Engineer: What surface of this bacterial ethanolamine utilization protein does the nanobody cover?

Analyst: A largely hydrophobic face of strands, bordered by a helix and by loops, one carrying an arginine. The structures and binding outcomes here are all computed, not measured.

Engineer: The target sequence is MPDSPFQREDAVEERGSSGNFRGTLEYVPGKQVTLAHVIRNPRKSLCSSVGVDHPGALGLMTITPGEGSIIAADIASKSATVNIEFVDRFTGCLLFTGEVSAVETALRATVQSLKDILGFFPAPITHS

The starting nanobody is EVQLVESGGGLVQAGGSLRLSCVASGINVEDRILAWYRQPPGNERDWVATIIEEVTIYADSVKGRFTVSRDNAKNTLYLQMNSLEPEDTATYYCWDMGAKIWGQGTLVTVSS

This is the structural model for those sequences.
């Protein structure tokens, strides 16, 4: 599997893929995941506010450019048993639901795939 | 219906502070996933912060300088902006995820 040219994309760095290098202190890439967050055991009122029925967890992402949210939704839905609840290419926002482990798996896989395949700078995954 | 109204924008010198308000009607701010976005002149809207229950998450560019809070009694979301820089110049919008509703925005101009 020719893994071509991944590491020389825009800049510098590193997190990532197998093989390489480090990030840059002053570089902010034009493609990035800006938010990656898991809400565990969300309150009933929060679930109602987004039209979902008591999932074990909510996964939330914000991605720039916003069209990345469409690609992220596809990756997330193929990575684990999650439901895609909301995708908005203008805000770059993606919301998906499922069991906690499924949401965490989908979120992790999506951040990693956006980085490795499409060159998006990753965000750390946070939890509440 | 659901309405969000931002206010509090204005002209401020670099290093200054400003507090924006987003007054909501038709929803209770305590029950929602709410966010602040900003649109610099001539650019797309950028995410600034999201508040979910008791947790607020910030974009790296504003972390440590901006604070989001809610006043449930006034049904209002706030954005406290400190140590403002010229690159913070933008129209600021609040946004409700469930209703997919924006406010009309409030302009912040940071002069050097």
């Amino acid at each position: 599997m020719p893994d071509s040219p991944f590491q020389r994309e825009d800049a510098v760095e590193e997190r990532g893929s197998s093989g390489n290098f480090r990030g840059t202190l002053e570089y902010v890439p034009g493609k990035q995941v800006t938010l990656a967050h898991v809400i565990r055991n969300p309150r009933k009122s929060l679930c109602s506010s987004v039209g979902v029925d008591h999932p074990g967890a909510l996964g939330l992402m914000t991605i720039t450019p916003g069209e990345g949210s469409i690609i992220a939704a596809d990756i997330a839905s193929k990575s684990a048993t999650v439901n895609i609840e909301f995708v908005d290419r203008f805000t770059g926002c993606l919301l998906f639901t499922g069991e906690v482990s499924a949401v965490e798996t989908a979120l992790r896989a999506t951040v990693q795939s956006l980085k490795d395949i499409l060159g998006f700078f990753p965000a750390p995954i946070t939890h509440s | 219906e659901v309405q969000l109204v931002e206010s509090g924008g204005g002209l401020v010198q670099a290093g200054g502070s400003l507090r924006l308000s987003c007054v909501a009607s038709g929803i209770n701010v305590e029950d929602r996933i709410l966010a602040w976005y900003r649109q610099p002149p001539g650019n797309e809207r950028d995410w600034v912060a999201t508040i979910i229950e008791e947790v607020t998450i910030y974009a790296d560019s504003v972390k440590g300088r901006f604070t989001v809070s809610r006043d449930n009694a006034k049904n209002t979301l706030y954005l406290q902006m400190n140590s403002l820089e010229p690159e913070d110049t933008a129209t600021y919008y609040c946004w409700d995820m469930g209703a997919k509703i924006w406010g009309q925005g409030t302009l912040v101009t940071v002069s050097s």

Numbering runs sequentially along each chain, not by an antibody scheme. Mutations are always in the binder, and the parent is the best design so far.

Take D31→T/T56→R. In CDR1, D31 hydrogen-bonds to S45 on the target helix and makes a backbone hydrogen bond with S49. T56, in CDR2, has no steady contact. Would you call the mutant stronger or weaker?

Analyst: Much weaker, as predicted. T31 still touches target S45 but loses that hydrogen bond, R56 finds no partner, and binder W95 leaves target F86. The missing bond is a plausible cause, though the mutations aren't separated.

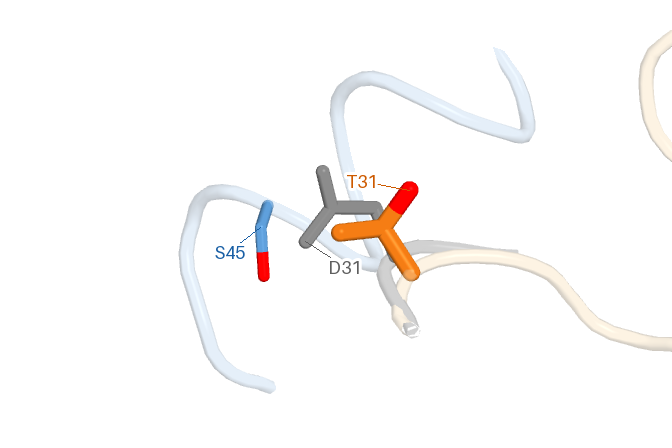
D31→T beside target S45, with the old side chain gray, the new one orange and target residues blue. In every panel, a dashed line is a polar contact in that particular model; the text goes by what most predictions agree on, which may be fewer bonds.

Engineer: R32 in CDR1 rests against target S49, and K100 in CDR3 against target F86. Does R32→Q/K100→F hurt binding?

Analyst: Yes, it is predicted to hurt. Q32 only grazes target L46 and S49, while F100 meets F86 and D88. A ring beside that aspartate may suit it less than lysine's positive charge, but either mutation could be responsible.

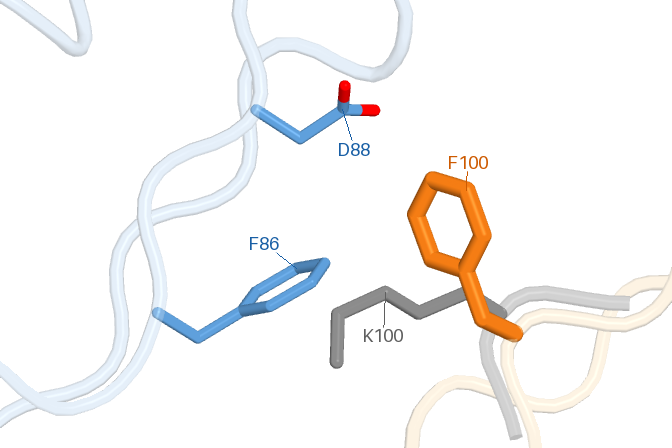
K100→F with target F86 and D88.

Engineer: In CDR2, I52 lies against target strand residues H37 and I39, and I57 against L35 and H37. Is I52→V/I57→F likely to be harmful?

Analyst: No, it is predicted to help, and becomes the parent. V52 touches target I39 and L46, F57 keeps L35 and H37, and binder V55 leaves target S128. The ring may cover this patch more fully while valine makes room, but the credit belongs to the pair.

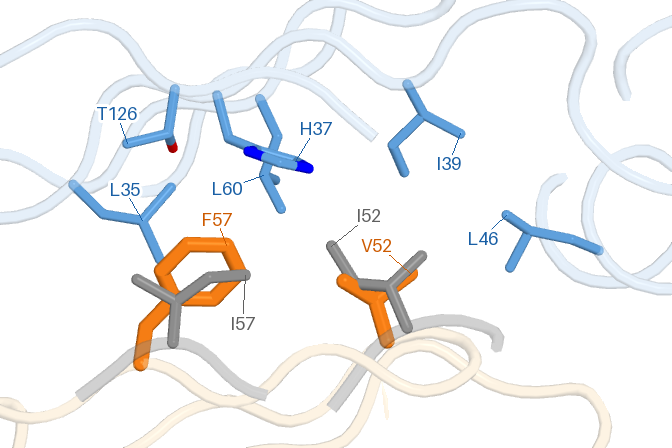
I52→V/I57→F among target L35, H37, I39 and L46.

Engineer: T56 still has no steady partner, and G98 in CDR3 just brushes target S49 and V50. Is binding lower or higher after T56→R/G98→I?

Analyst: Higher in the model, so both mutations carry forward. I98 settles against those two helix residues, probably filling space that glycine left empty, while R56 makes no lasting contact. Binder I33 gains target L95, although V52 loses target L46 and W95 loses F86 and C93. With R56 tolerated here, D31→T looks the likelier cause of the earlier drop.

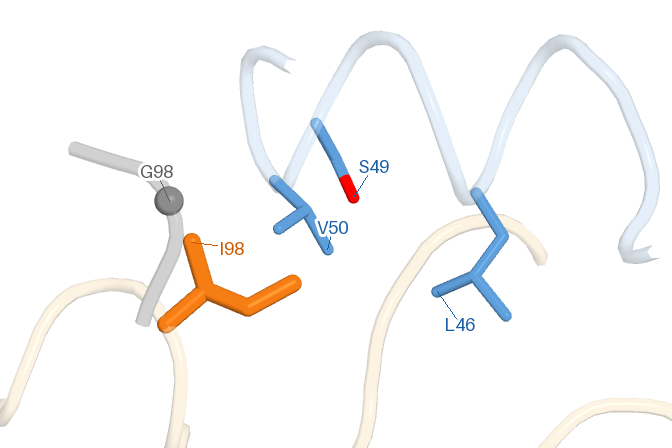
G98→I beside target L46, S49 and V50.

Engineer: D31 holds target S45 and S49. E53 in CDR2 touches target L46 and grips R43 through a salt bridge and a hydrogen bond to its backbone. How should D31→N/E53→W rank against the parent?

Analyst: Far below it, with no reliable pose predicted, so there are no new contacts to read. Two negative charges go at once, and tryptophan cannot replace the salt bridge, which may explain the drop.

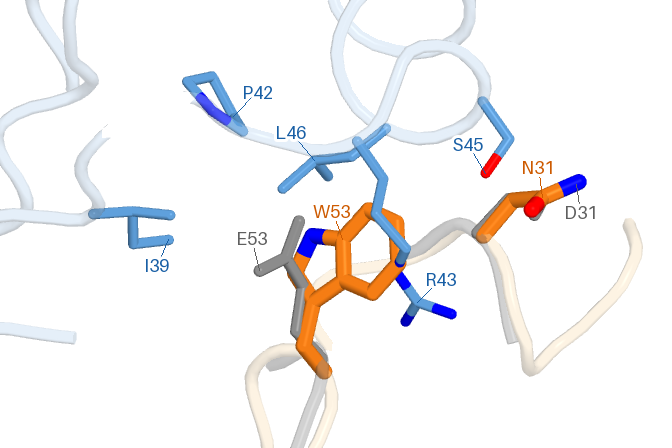
D31→N/E53→W laid onto the parent's pose, near target R43, S45 and L46.

Engineer: E30 in CDR1 hardly reaches target R43, while M97 in CDR3 sits against target L60, F86 and C93. Would E30→G/M97→V bind more strongly or more weakly?

Analyst: Far more weakly by prediction, and the model can't place it with confidence. Short, branched valine probably cannot span that hydrophobic patch as methionine does, though glycine might also loosen CDR1.

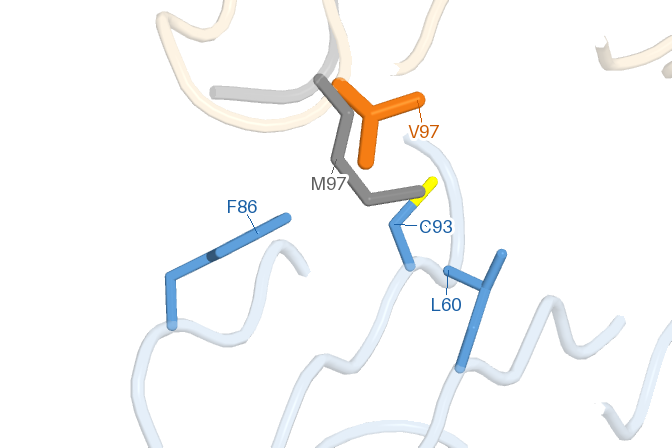
M97→V overlaid on the parent's pose, with target L60, F86 and C93.

Engineer: E54 in CDR2 grazes target R43, and F57 covers L35 and H37. Does E54→I/F57→L hurt?

Analyst: Yes, predicted binding falls. I54 has no steady partner, and L57 touches the same residues as the ring did. Binder W47, V52 and V55 gain target T62, L46 and S128 respectively, while R32 loses S49. The contacts don't explain the result well; losing a nearby negative charge or the ring's broad face could matter.

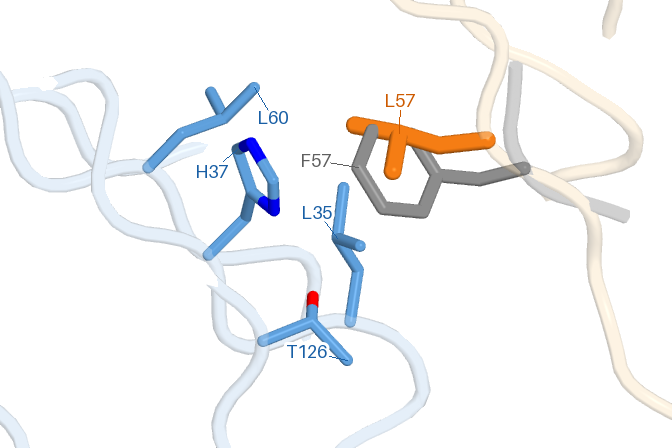
F57→L with target L35 and H37.

Engineer: E30 sits at the fringe of target R43, and E53 pairs with it directly. Is E30→D/E53→W likely to be harmful?

Analyst: Yes, the predicted harm is large, and no dependable pose emerges. D30 keeps its charge, so suspicion falls on W53, which is bulky, uncharged and shared with an earlier poor mutant.

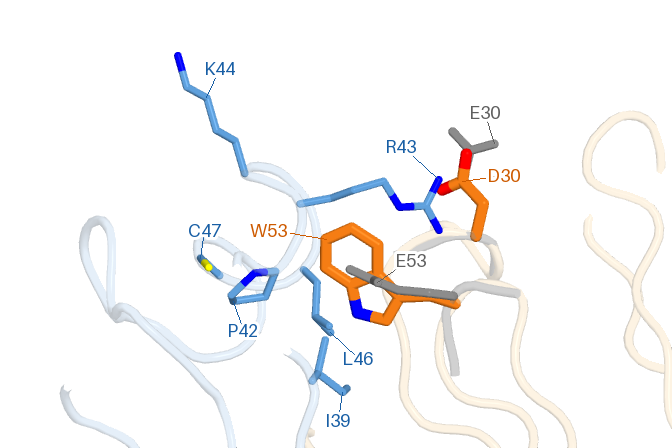
E30→D/E53→W placed on the parent's pose, near target P42, R43 and L46.

Engineer: E53 bridges to target R43, and I98 rests on S49 and V50. Is binding lower or higher after E53→R/I98→D?

Analyst: Much lower in the prediction, with the pose unresolved. R53 would set a positive charge against the target's arginine, and D98 would press a carboxylate against a valine. Either could be enough.

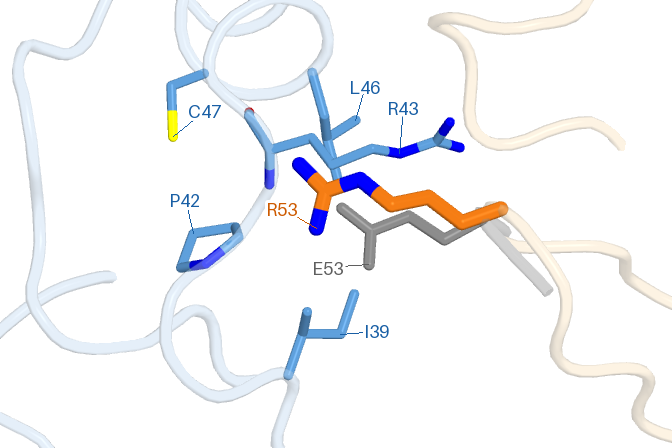
E53→R superposed on the parent's pose, beside target R43 and L46.

Engineer: I33 in CDR1 touches target L46 and L95, and F57 lies on L35 and H37. Where does I33→V/F57→Y rank?

Analyst: Far below the parent computationally, with no trustworthy pose. The changes are small, but valine may fall short of the leucines, and tyrosine's hydroxyl may not fit the patch.

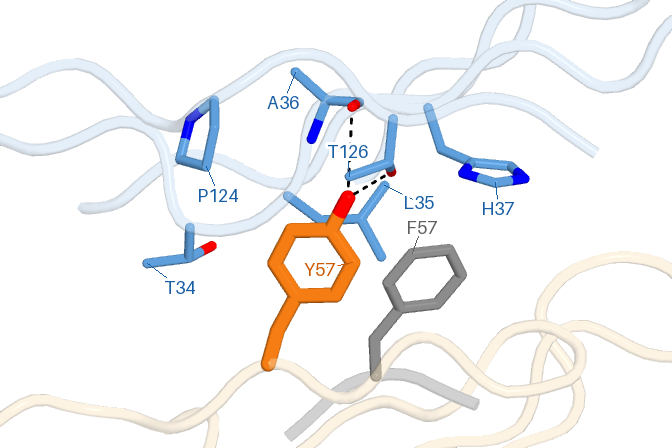
F57→Y among target L35, H37 and T126.

Engineer: R32 leans on target S49, and E54 only skims R43. Would you call R32→H/E54→D stronger or weaker?

Analyst: Stronger, as modelled, and this is the new parent. H32 makes only glancing contact with target S49, but D54 forms a salt bridge with R43, and framework W47 gains target T62. The shorter acid seems to position its charge better, though histidine's share isn't isolated.

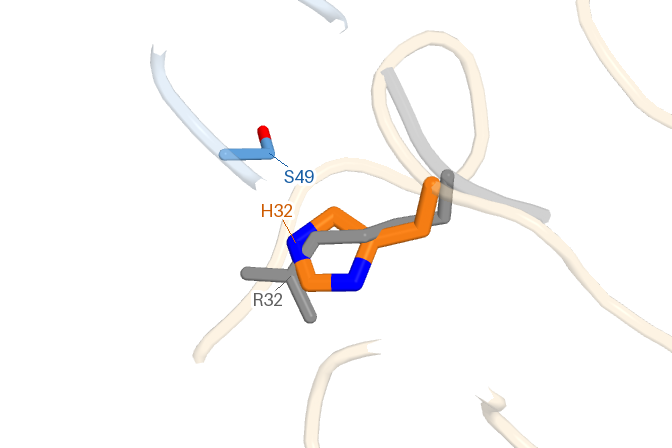
R32→H beside target S49.

Engineer: D54 now pairs with target R43, while F57 still covers L35 and H37. Does D54→S/F57→H hurt?

Analyst: Yes, badly in the prediction, and the pose shifts. S54 has no steady contact, and H57 trades target H37 for T126. Binder E53 loses its hydrogen bond to R43's backbone, while D31 picks up a salt bridge with that arginine. I33 swaps target L95 for L60, V52 gains H37, and W47 loses T62. Removing the acid and making the ring polar may together unseat CDR2.

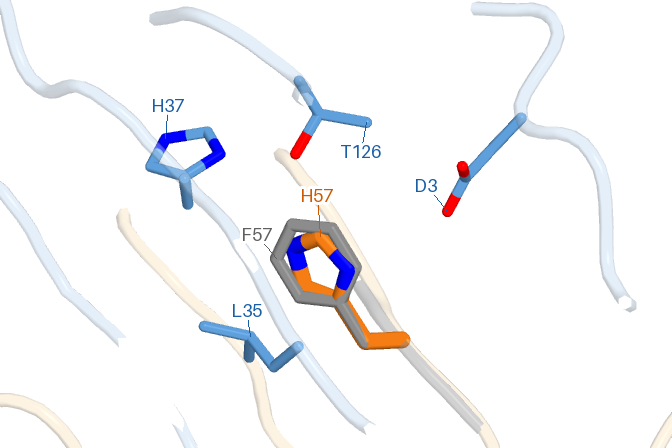
F57→H with target L35, H37 and T126, the parent laid onto the mutant's pose.

Engineer: F57 sits on target L35 and H37, and I98 on S49 and V50. Is F57→E/I98→L likely to be harmful?

Analyst: Yes, it is expected to be very harmful, and its placement is uncertain. Burying glutamate against the target's leucine is probably costly. L98 is the milder change, but can't be judged separately.

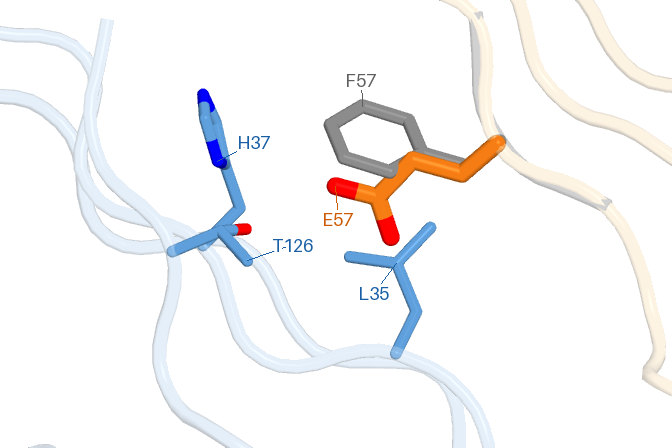
F57→E modelled on the parent's pose, near target L35, H37 and T126.

Engineer: Starting again from D54's bridge to target R43 and F57's contact with L35 and H37, is binding lower or higher after D54→S/F57→Y?

Analyst: Far lower by prediction, without a convincing pose. Serine cannot make the salt bridge, and tyrosine adds a polar group to the ring. Each has appeared in another poor mutant, but neither appears alone.

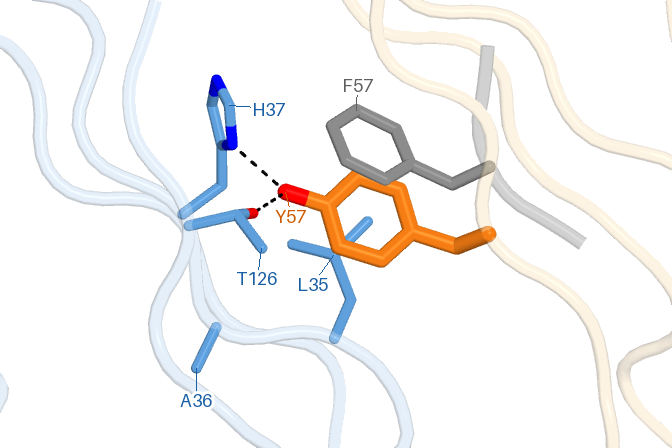
F57→Y beside target L35, A36, H37 and T126.

Engineer: V52 touches target I39, and D54 pairs with R43. V52→I/D54→E restores both starting residues. How should it rank?

Analyst: Far below the parent in the model. I52 keeps target I39, but E54 has no steady partner, and binder I33 and W47 lose target L95 and T62. Each side chain grows by just one carbon, which suggests that fit matters here as well as charge.

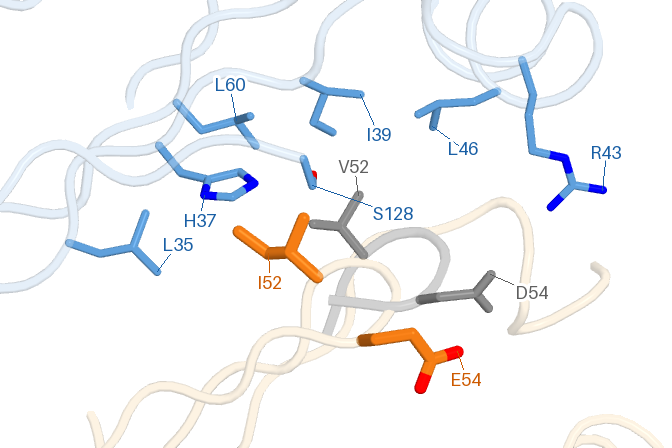
V52→I/D54→E among target H37, I39, R43 and L46.

Engineer: I33 meets target L46 and L95, and W95 in the binder's CDR3 lies against target D88 and T91. Would I33→Y/W95→S be stronger or weaker?

Analyst: Much weaker, the model predicts, and it settles on no pose. Tyrosine may crowd the leucines, while serine would give up tryptophan's broad contact surface.

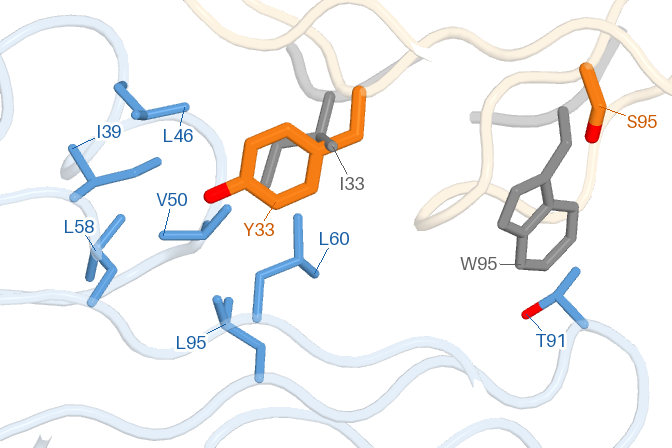
I33→Y/W95→S with target L46, T91 and L95.

Engineer: D31 hydrogen-bonds with target S45 and S49, and T50 in CDR2 touches target L35. Does D31→E/T50→S hurt?

Analyst: Yes, the predicted loss is large. E31 still touches target S45 but loses both hydrogen bonds, S50 hardly reaches L35, and binder I33 loses target L95. Glutamate keeps the charge, so aspartate's length may be what counts, though threonine's missing methyl could contribute.

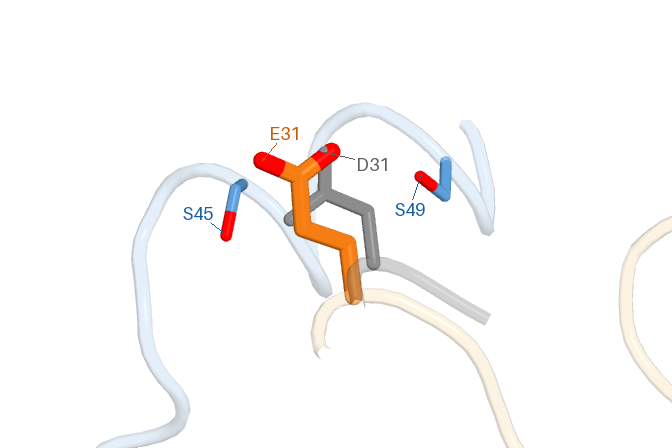
D31→E beside target S45 and S49.

Engineer: Which design comes out best overall?

Analyst: The one carrying R32→H/I52→V/E54→D/T56→R/I57→F/G98→I. It is predicted to bind far better than the start, with a confidently modelled interface. Its sequence is EVQLVESGGGLVQAGGSLRLSCVASGINVEDHILAWYRQPPGNERDWVATIVEDVRFYADSVKGRFTVSRDNAKNTLYLQMNSLEPEDTATYYCWDMIAKIWGQGTLVTVSS

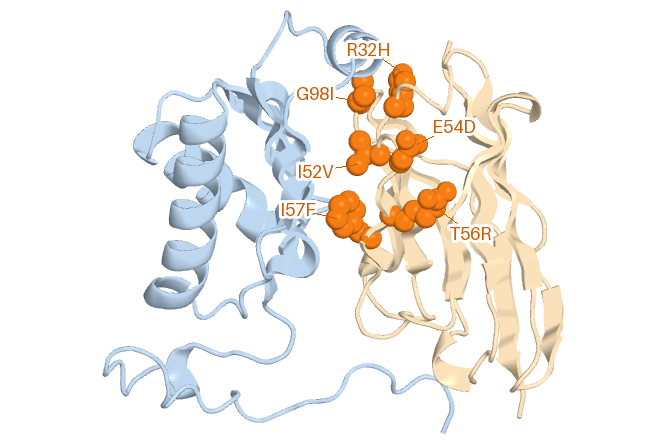
The final complex, with the target pale blue, the binder pale orange and side chains that differ from the start as orange spheres.

Engineer: So what does this target want from a binder?

Analyst: The predictions favor hydrophobic side chains fitted to its strands and helix: F57 on target L35 and H37, V52 on I39, I33 on L46 and L95, M97 on L60, F86 and C93, and I98 on S49 and V50. Around them, binder W47 covers target T34, L35 and T62, T50 touches L35, and K100 touches F86, while Y37, W95 and W102 gather on T91.

At the polar edge they favor precisely sized acids: D31 hydrogen-bonding to target S45, E53 to the backbone of R43, and D54 bridging to that arginine's side chain.

They disfavor removing those acids, lengthening either aspartate, putting bulk or positive charge at binder position 53, adding polarity at 57, resizing 33, or shrinking 95 or 97. Since the mutations all come in pairs, these preferences for single positions remain inferences.